User: The site on bacterial tRNA (guanine-N(7)-)-methyltransferase mixes aromatic rings with charged, mostly basic side chains, so a binder has to cover greasy surfaces without stranding charges. How does this helical minibinder approach that?

Target: MSFGLSHGRKLDPGEHGITREQLPPHDAGDFDPRTLFNRPDHRLEIEIGSGKGTFLAQQASLEPGTNFLGIEWTGEFQRYAADRVRRHGLENVRVLHDDASEFIRYWCPAGIVDVIHLYFSDPWPKSRHHKRRVIQTESLVQFHRVLVPGGLVHVVTDHDQLWDWCVDHVDAASGLFMKLEFQPPGSAGEGEIIGTNFERKYRREGRPFHAMTLRKKPDAT

Starting binder: SDEDDEETEEIMRELYEAIKNADDDDERWEVAREALERADETDDEENEKTFRELIRLALEMDDD

This is the structural model for those sequences.
Amino acid sequence: MSFGLSHGRKLDPGEHGITREQLPPHDAGDFDPRTLFNRPDHRLEIEIGSGKGTFLAQQASLEPGTNFLGIEWTGEFQRYAADRVRRHGLENVRVLHDDASEFIRYWCPAGIVDVIHLYFSDPWPKSRHHKRRVIQTESLVQFHRVLVPGGLVHVVTDHDQLWDWCVDHVDAASGLFMKLEFQPPGSAGEGEIIGTNFERKYRREGRPFHAMTLRKKPDAT
Amino acid sequence: SDEDDEETEEIMRELYEAIKNADDDDERWEVAREALERADETDDEENEKTFRELIRLALEMDDD
Repeated sequence: MSFGLSHGRKLDPGEHGITREQLPPHDAGDFDPRTLFNRPDHRLEIEIGSGKGTFLAQQASLEPGTNFLGIEWTGEFQRYAADRVRRHGLENVRVLHDDASEFIRYWCPAGIVDVIHLYFSDPWPKSRHHKRRVIQTESLVQFHRVLVPGGLVHVVTDHDQLWDWCVDHVDAASGLFMKLEFQPPGSAGEGEIIGTNFERKYRREGRPFHAMTLRKKPDAT
Repeated sequence: SDEDDEETEEIMRELYEAIKNADDDDERWEVAREALERADETDDEENEKTFRELIRLALEMDDD
């Protein structure tokens, strides 16, 4: 069955959208994502799972001195988010269509990311799919590696089982991160955690949220 | 089976109608996420293609 019609505007990611095919082979050495931006000397923050780009657009508008890389697995969402930030003229945003865990592990150099944002990630409730969850033992090691000294990871979800999973993994990696009270982004409105459409919808439905901030600990000596 | 195919086609029609009749972009976004879940779960190439077409339709109708 095919519906065959576009009923809206044509999406154009322009130079704001990056695909895996534009990356060098991972065995060619690191690829520094700061080089994707007009000001590669600015701070770098990564959002894993950018969806339709609401957080990116809001936060990048408030912080023109920070580069934001969204990494979105779903091609349709990535094209939408890239088109959105292009239309808004946000030169400090790029949206990569890729597996965030693979990009961070195989391309991203150590010590260059100031903040990693993980907001409302896919819960993968079926046991056979738990390996698809972003928070894993290995991904925490790689987050630690790519973060600057004192760098942060923000985690927010409304899914209770995913939250327990995240807490358990962070606790098991207590040598890598210190858990802190959640530090909201500047884009959050009064009483909001992150100020996105997901958060606003869930608040209208009366659903609880779970949030924490992780701070990178120094490497053990 | 023919029953599973008919159920899948009914789901596709329901998603299409939900996209067309949504009151706002937030409702269309929710339908797009349901279509994505079904695209990820199916092993039928033509069904996956149709679910991804529904995702694109919902996003292309978004005002922002």

Model: Its first helix meets target M1 and F3, its second and third flank target F77, and its acidic tail reaches target K52 and R84. All structures and binding effects here are computed, not measured.

User: What does the binder mutation R56->M do?

Model: R56, in helix 3, forms a salt bridge with target E76. Predicted affinity increases, making this the running best. M56 rests against target L11 and E76, so nonpolar packing seems worth more here than the ion pair.

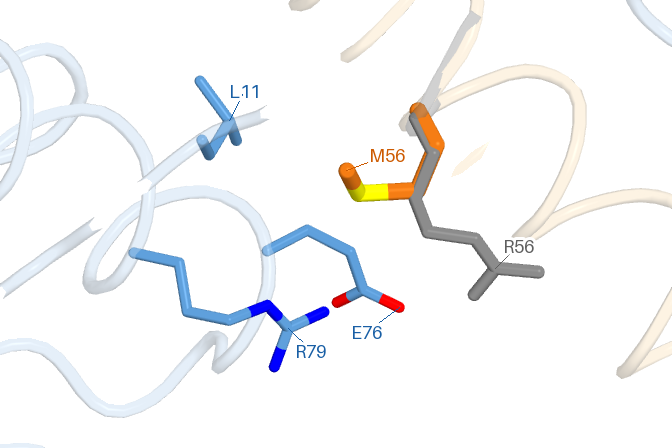
R56->M near target L11, E76 and R79, with the old side chain gray, the new one orange and target residues blue. Only one of the repeated predictions is pictured each time, with dashes for its possible hydrogen bonds; the discussion ignores those that don't recur across predictions.

User: With M56 in place, what about R13->Q/R28->Y?

Model: R13, in helix 1, lies against target M1, while R28, in helix 2, has no consistent partner. Predicted binding is greatly reduced. No reliable bound arrangement emerges, and this trial cannot separate the two mutations.

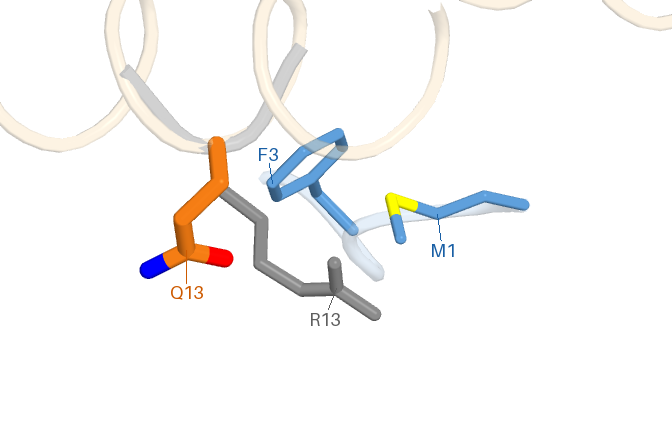
R13->Q, overlaid on the earlier pose, near target M1 and F3.

User: And L36->I?

Model: L36, in helix 2, touches target T74 and F77. The predicted effect is strongly negative, and the binder cannot be placed with confidence. Isoleucine branches closer to the backbone, which may spoil the fit or strain the helix.

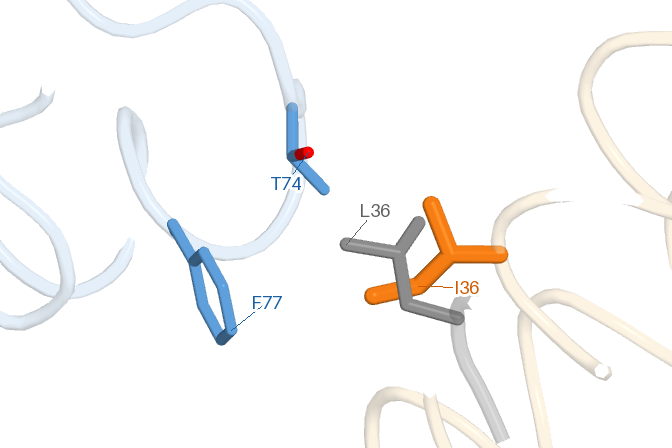
L36->I beside target T74 and F77.

User: How does E53->Q/L57->M fare?

Model: In helix 3, E53 grazes target S2 and F3, and L57 grazes target S6. Predicted binding is essentially unchanged, so neither is kept. Q53 stays peripheral and M57 reaches target H7, while binder W29 leaves target F198, perhaps an even trade.

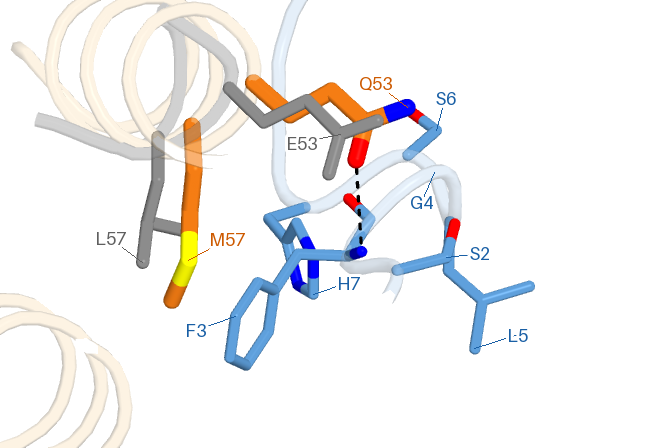
E53->Q/L57->M along target S2 through H7.

User: What about R13->Q alone?

Model: This replaces the arginine lying on target M1. The predicted effect is neutral, and R13 stays. Q13 only brushes target F3, suggesting that the arginine is dispensable and that the earlier collapse involves R28->Y, alone or in combination.

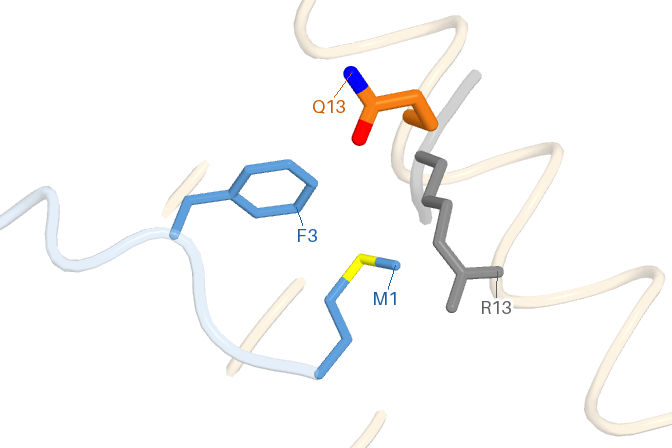
R13->Q near target M1 and F3.

User: And R13->L/L59->F?

Model: R13 touches target M1, and L59, in helix 3, nestles among target K52, E76, F77 and Y80. Predicted affinity decreases sharply. L13 covers target M1 and F3; F59 keeps the leucine's partners except K52 and adds a backbone hydrogen bond to target R9. The ring may be too bulky, but the contacts do not explain the loss, and neither mutation is isolated.

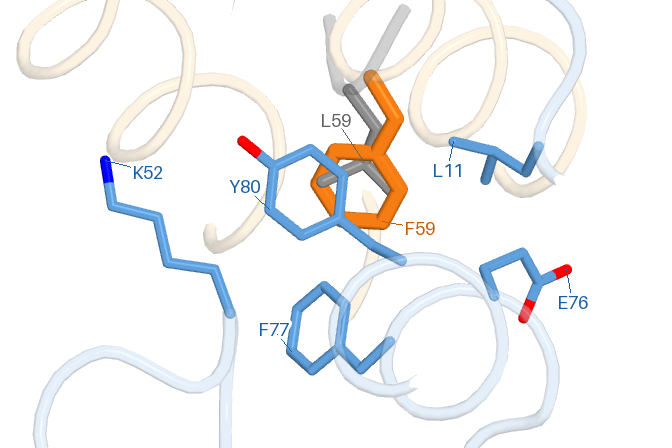
L59->F among target L11, K52, E76, F77 and Y80.

User: What happens with L54->I?

Model: L54, in helix 3, leans on target F3. Predicted affinity holds about level, and L54 stays. I54 has no lasting target contact and binder T50 loses target M1 and F3, while binder Y16 gains target S2. This end of the target seems able to accommodate some repacking.

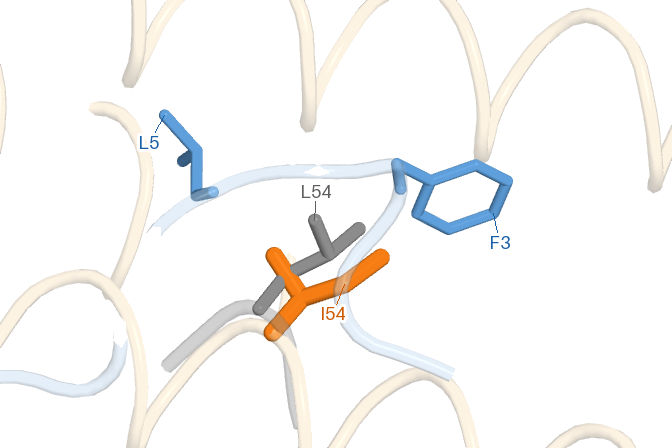
L54->I near target F3 and L5.

User: And E30->R/R33->M?

Model: These helix 2 residues form salt bridges, E30 with target K201 and R33 with target D122. There is a large negative predicted effect, with no dependable pose. Arginine might repel target K201, and methionine cannot form an ion pair, so either could contribute.

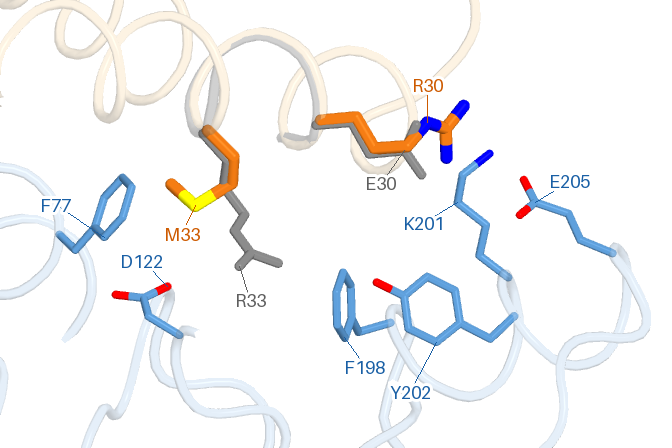
E30->R/R33->M, overlaid on the earlier pose, near target D122, F198 and K201.

User: What does E60->T/D62->N do?

Model: E60, in helix 3, touches target G8. In the tail, D62 pairs with target K52 and both packs against and hydrogen-bonds to target Y80. Predicted binding is reduced. T60 touches target G8 and L11, but N62 disengages. Binder D63 gains a salt bridge to target R9, while binder D64 loses its backbone bond to target R87. Losing the hold at binder position 62 is a plausible but unproven cause.

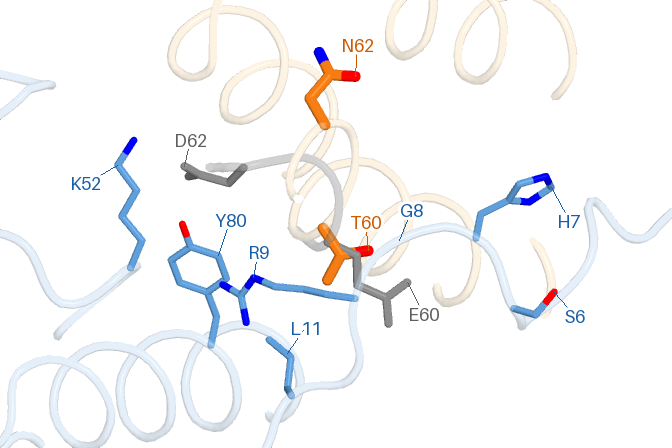
E60->T/D62->N near target G8, R9, L11, K52 and Y80.

User: How about E53->Y/I55->Y?

Model: E53 skims target S2 and F3, and I55, also in helix 3, sits against target E76. Predicted affinity decreases steeply. No trustworthy pose remains, so crowding by the larger rings is only a guess.

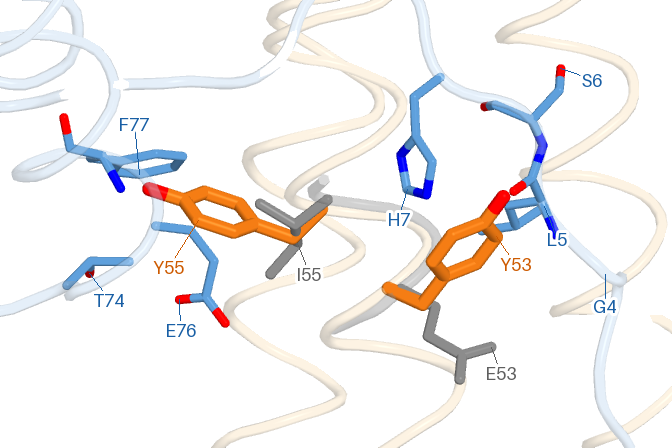
E53->Y/I55->Y, overlaid on the earlier pose, near target L5, S6, E76 and F77.

User: And R33->K?

Model: R33 pairs with target D122. Predicted binding is about the same, and arginine stays. K33 lies against target F198 instead, suggesting that a long, positive side chain can serve without that salt bridge.

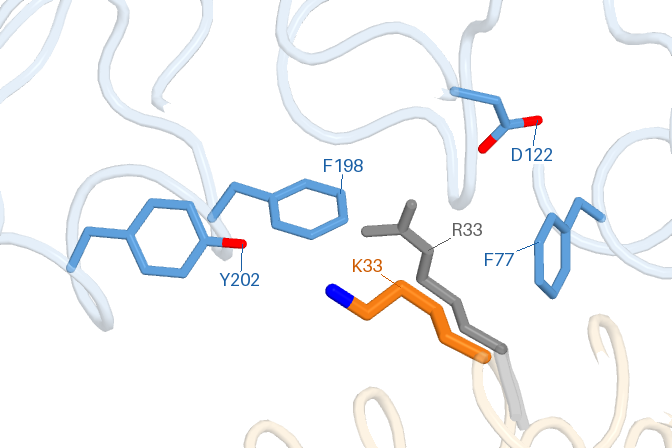
R33->K near target F77, D122, F198 and Y202.

User: What comes of R13->Q/D62->M?

Model: R13 rests on target M1, and D62 engages target K52 and Y80. Predicted binding is greatly improved, and both mutations join M56 in the running best. Q13 brushes target F3, while M62 lies against target Y80 and makes a backbone hydrogen bond to target R9. Binder D64 takes over the salt bridge to target K52, and binder D63 gains a backbone bond to target R87. Target F77 gains binder R33 but loses binder L59.

Since R13->Q alone is neutral, D62->M probably drives the gain. Methionine may suit the aromatic surface while a nearby acid still satisfies the lysine.

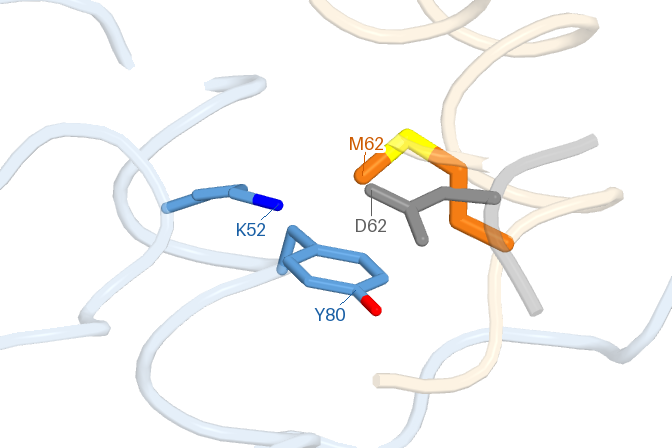
D62->M beside target K52 and Y80.

User: From there, what about R33->Q/L36->I?

Model: R33 now touches target F77 and F198, close to the like charge of target K201; L36 touches target T74 and F77. The predicted effect is heavily negative. The binder shifts, with Q33 hydrogen-bonding to target D122 and I36 keeping only target T74. Binder D24 and D26 meet target K201, binder D26 and W29 leave target K52, and binder Y16 leaves target L5. Given its earlier result, L36->I may be enough to explain the loss.

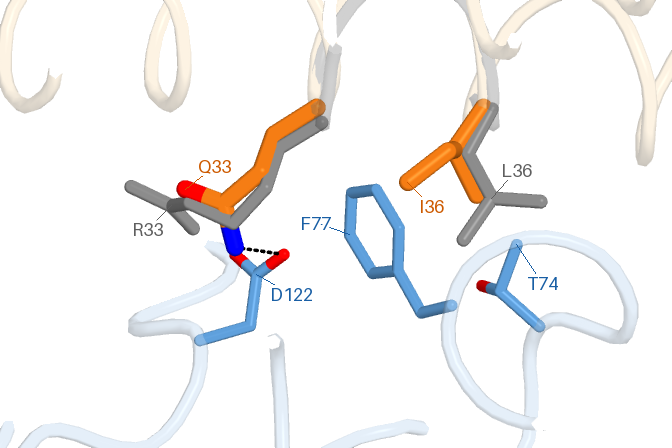
R33->Q/L36->I near target T74, F77 and D122, with the old binder overlaid on the new pose.

User: And E17->D/D44->N?

Model: Neither E17, in helix 1, nor D44, in a loop, makes regular contact with the target. Predicted affinity shows no real change, so neither mutation is kept. The replacements are equally detached, which likely explains this.

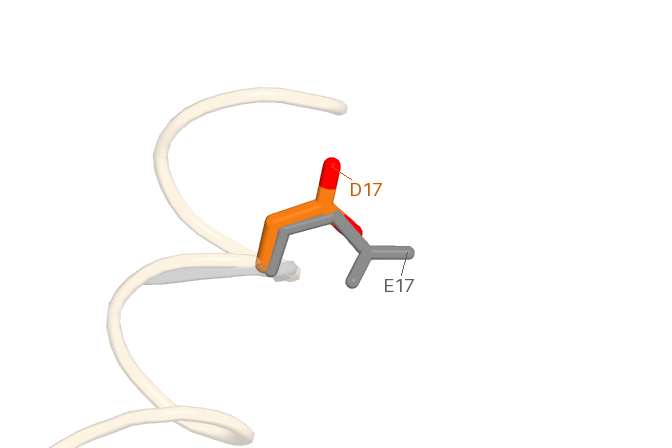
E17->D, with no target residue close enough to draw.

User: What does Y16->F/D64->E do?

Model: Y16, in helix 1, covers target F3 and L5, and the terminal D64 engages target K52, Y80 and R84. The predicted effect is neutral, and the running best stands. F16 keeps the same partners, so the hydroxyl looks unnecessary. E64 forms salt bridges with target K52 and R84, perhaps offset by binder R33 losing target F77 and binder D63 losing target R87.

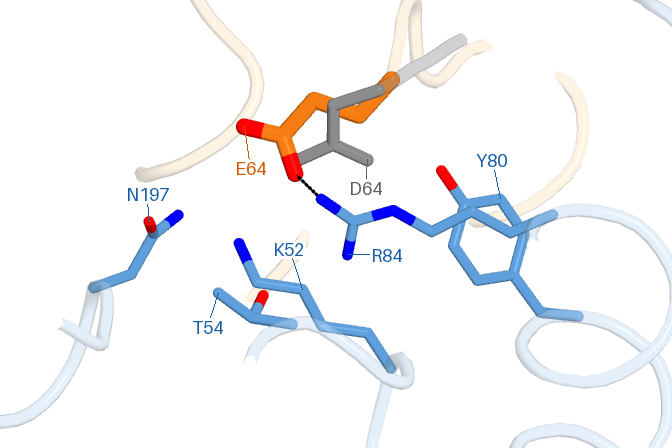
D64->E near target K52, Y80 and R84.

User: And M12->Q/M62->D?

Model: M12, in helix 1, touches target M1 and F3, and M62 engages target R9 and Y80. Predicted binding is much reduced. Q12 keeps only target F3, and D62 returns to target K52 and Y80. Binder R52 and L59 gain packing, but binder Y16, D26 and R33 lose target L5, K52 and F77, respectively. This fits a preference for methionine at binder position 62, though M12->Q may share the blame.

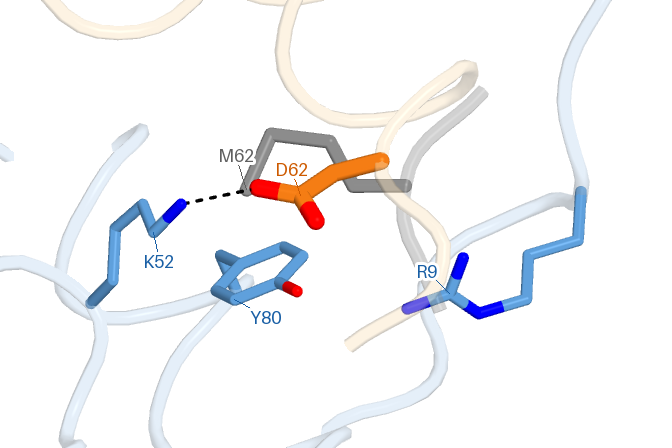
M62->D near target R9, K52 and Y80.

User: Which design is best overall?

Model: R13->Q/R56->M/D62->M, with a confidently modelled interface and predicted binding greatly improved over the start: SDEDDEETEEIMQELYEAIKNADDDDERWEVAREALERADETDDEENEKTFRELIMLALEMMDD

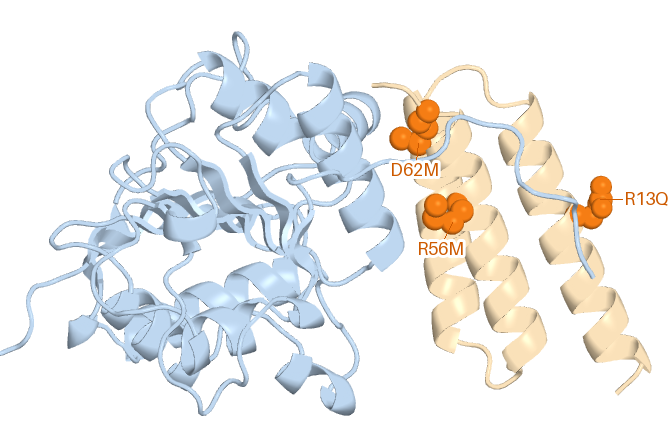
The final complex, with the target pale blue, the binder pale orange and changed side chains as orange spheres.

User: So what does this target want from a binder?

Model: The predictions favor flexible nonpolar side chains at binder position 56, against target L11 and E76, and at 62, against target Y80, with an acid at binder 64 for target K52. Around target F77, they favor leucine at binder 36 and accept arginine or lysine at 33. Binder W29, I55 and L59 complete that central packing, while binder M12 and an aromatic ring at 16 cover target F3, although none of these is varied alone. Binder positions 13, 17, 44, 53, 54 and 57 tolerate modest substitutions.

The clearest thing to avoid is isoleucine at binder 36. From paired mutations, and so less certainly, the predictions also disfavor new aromatic rings at binder 28, 53, 55 or 59, charge reversal at 30, and polar replacements for the methionines at 12 and 62.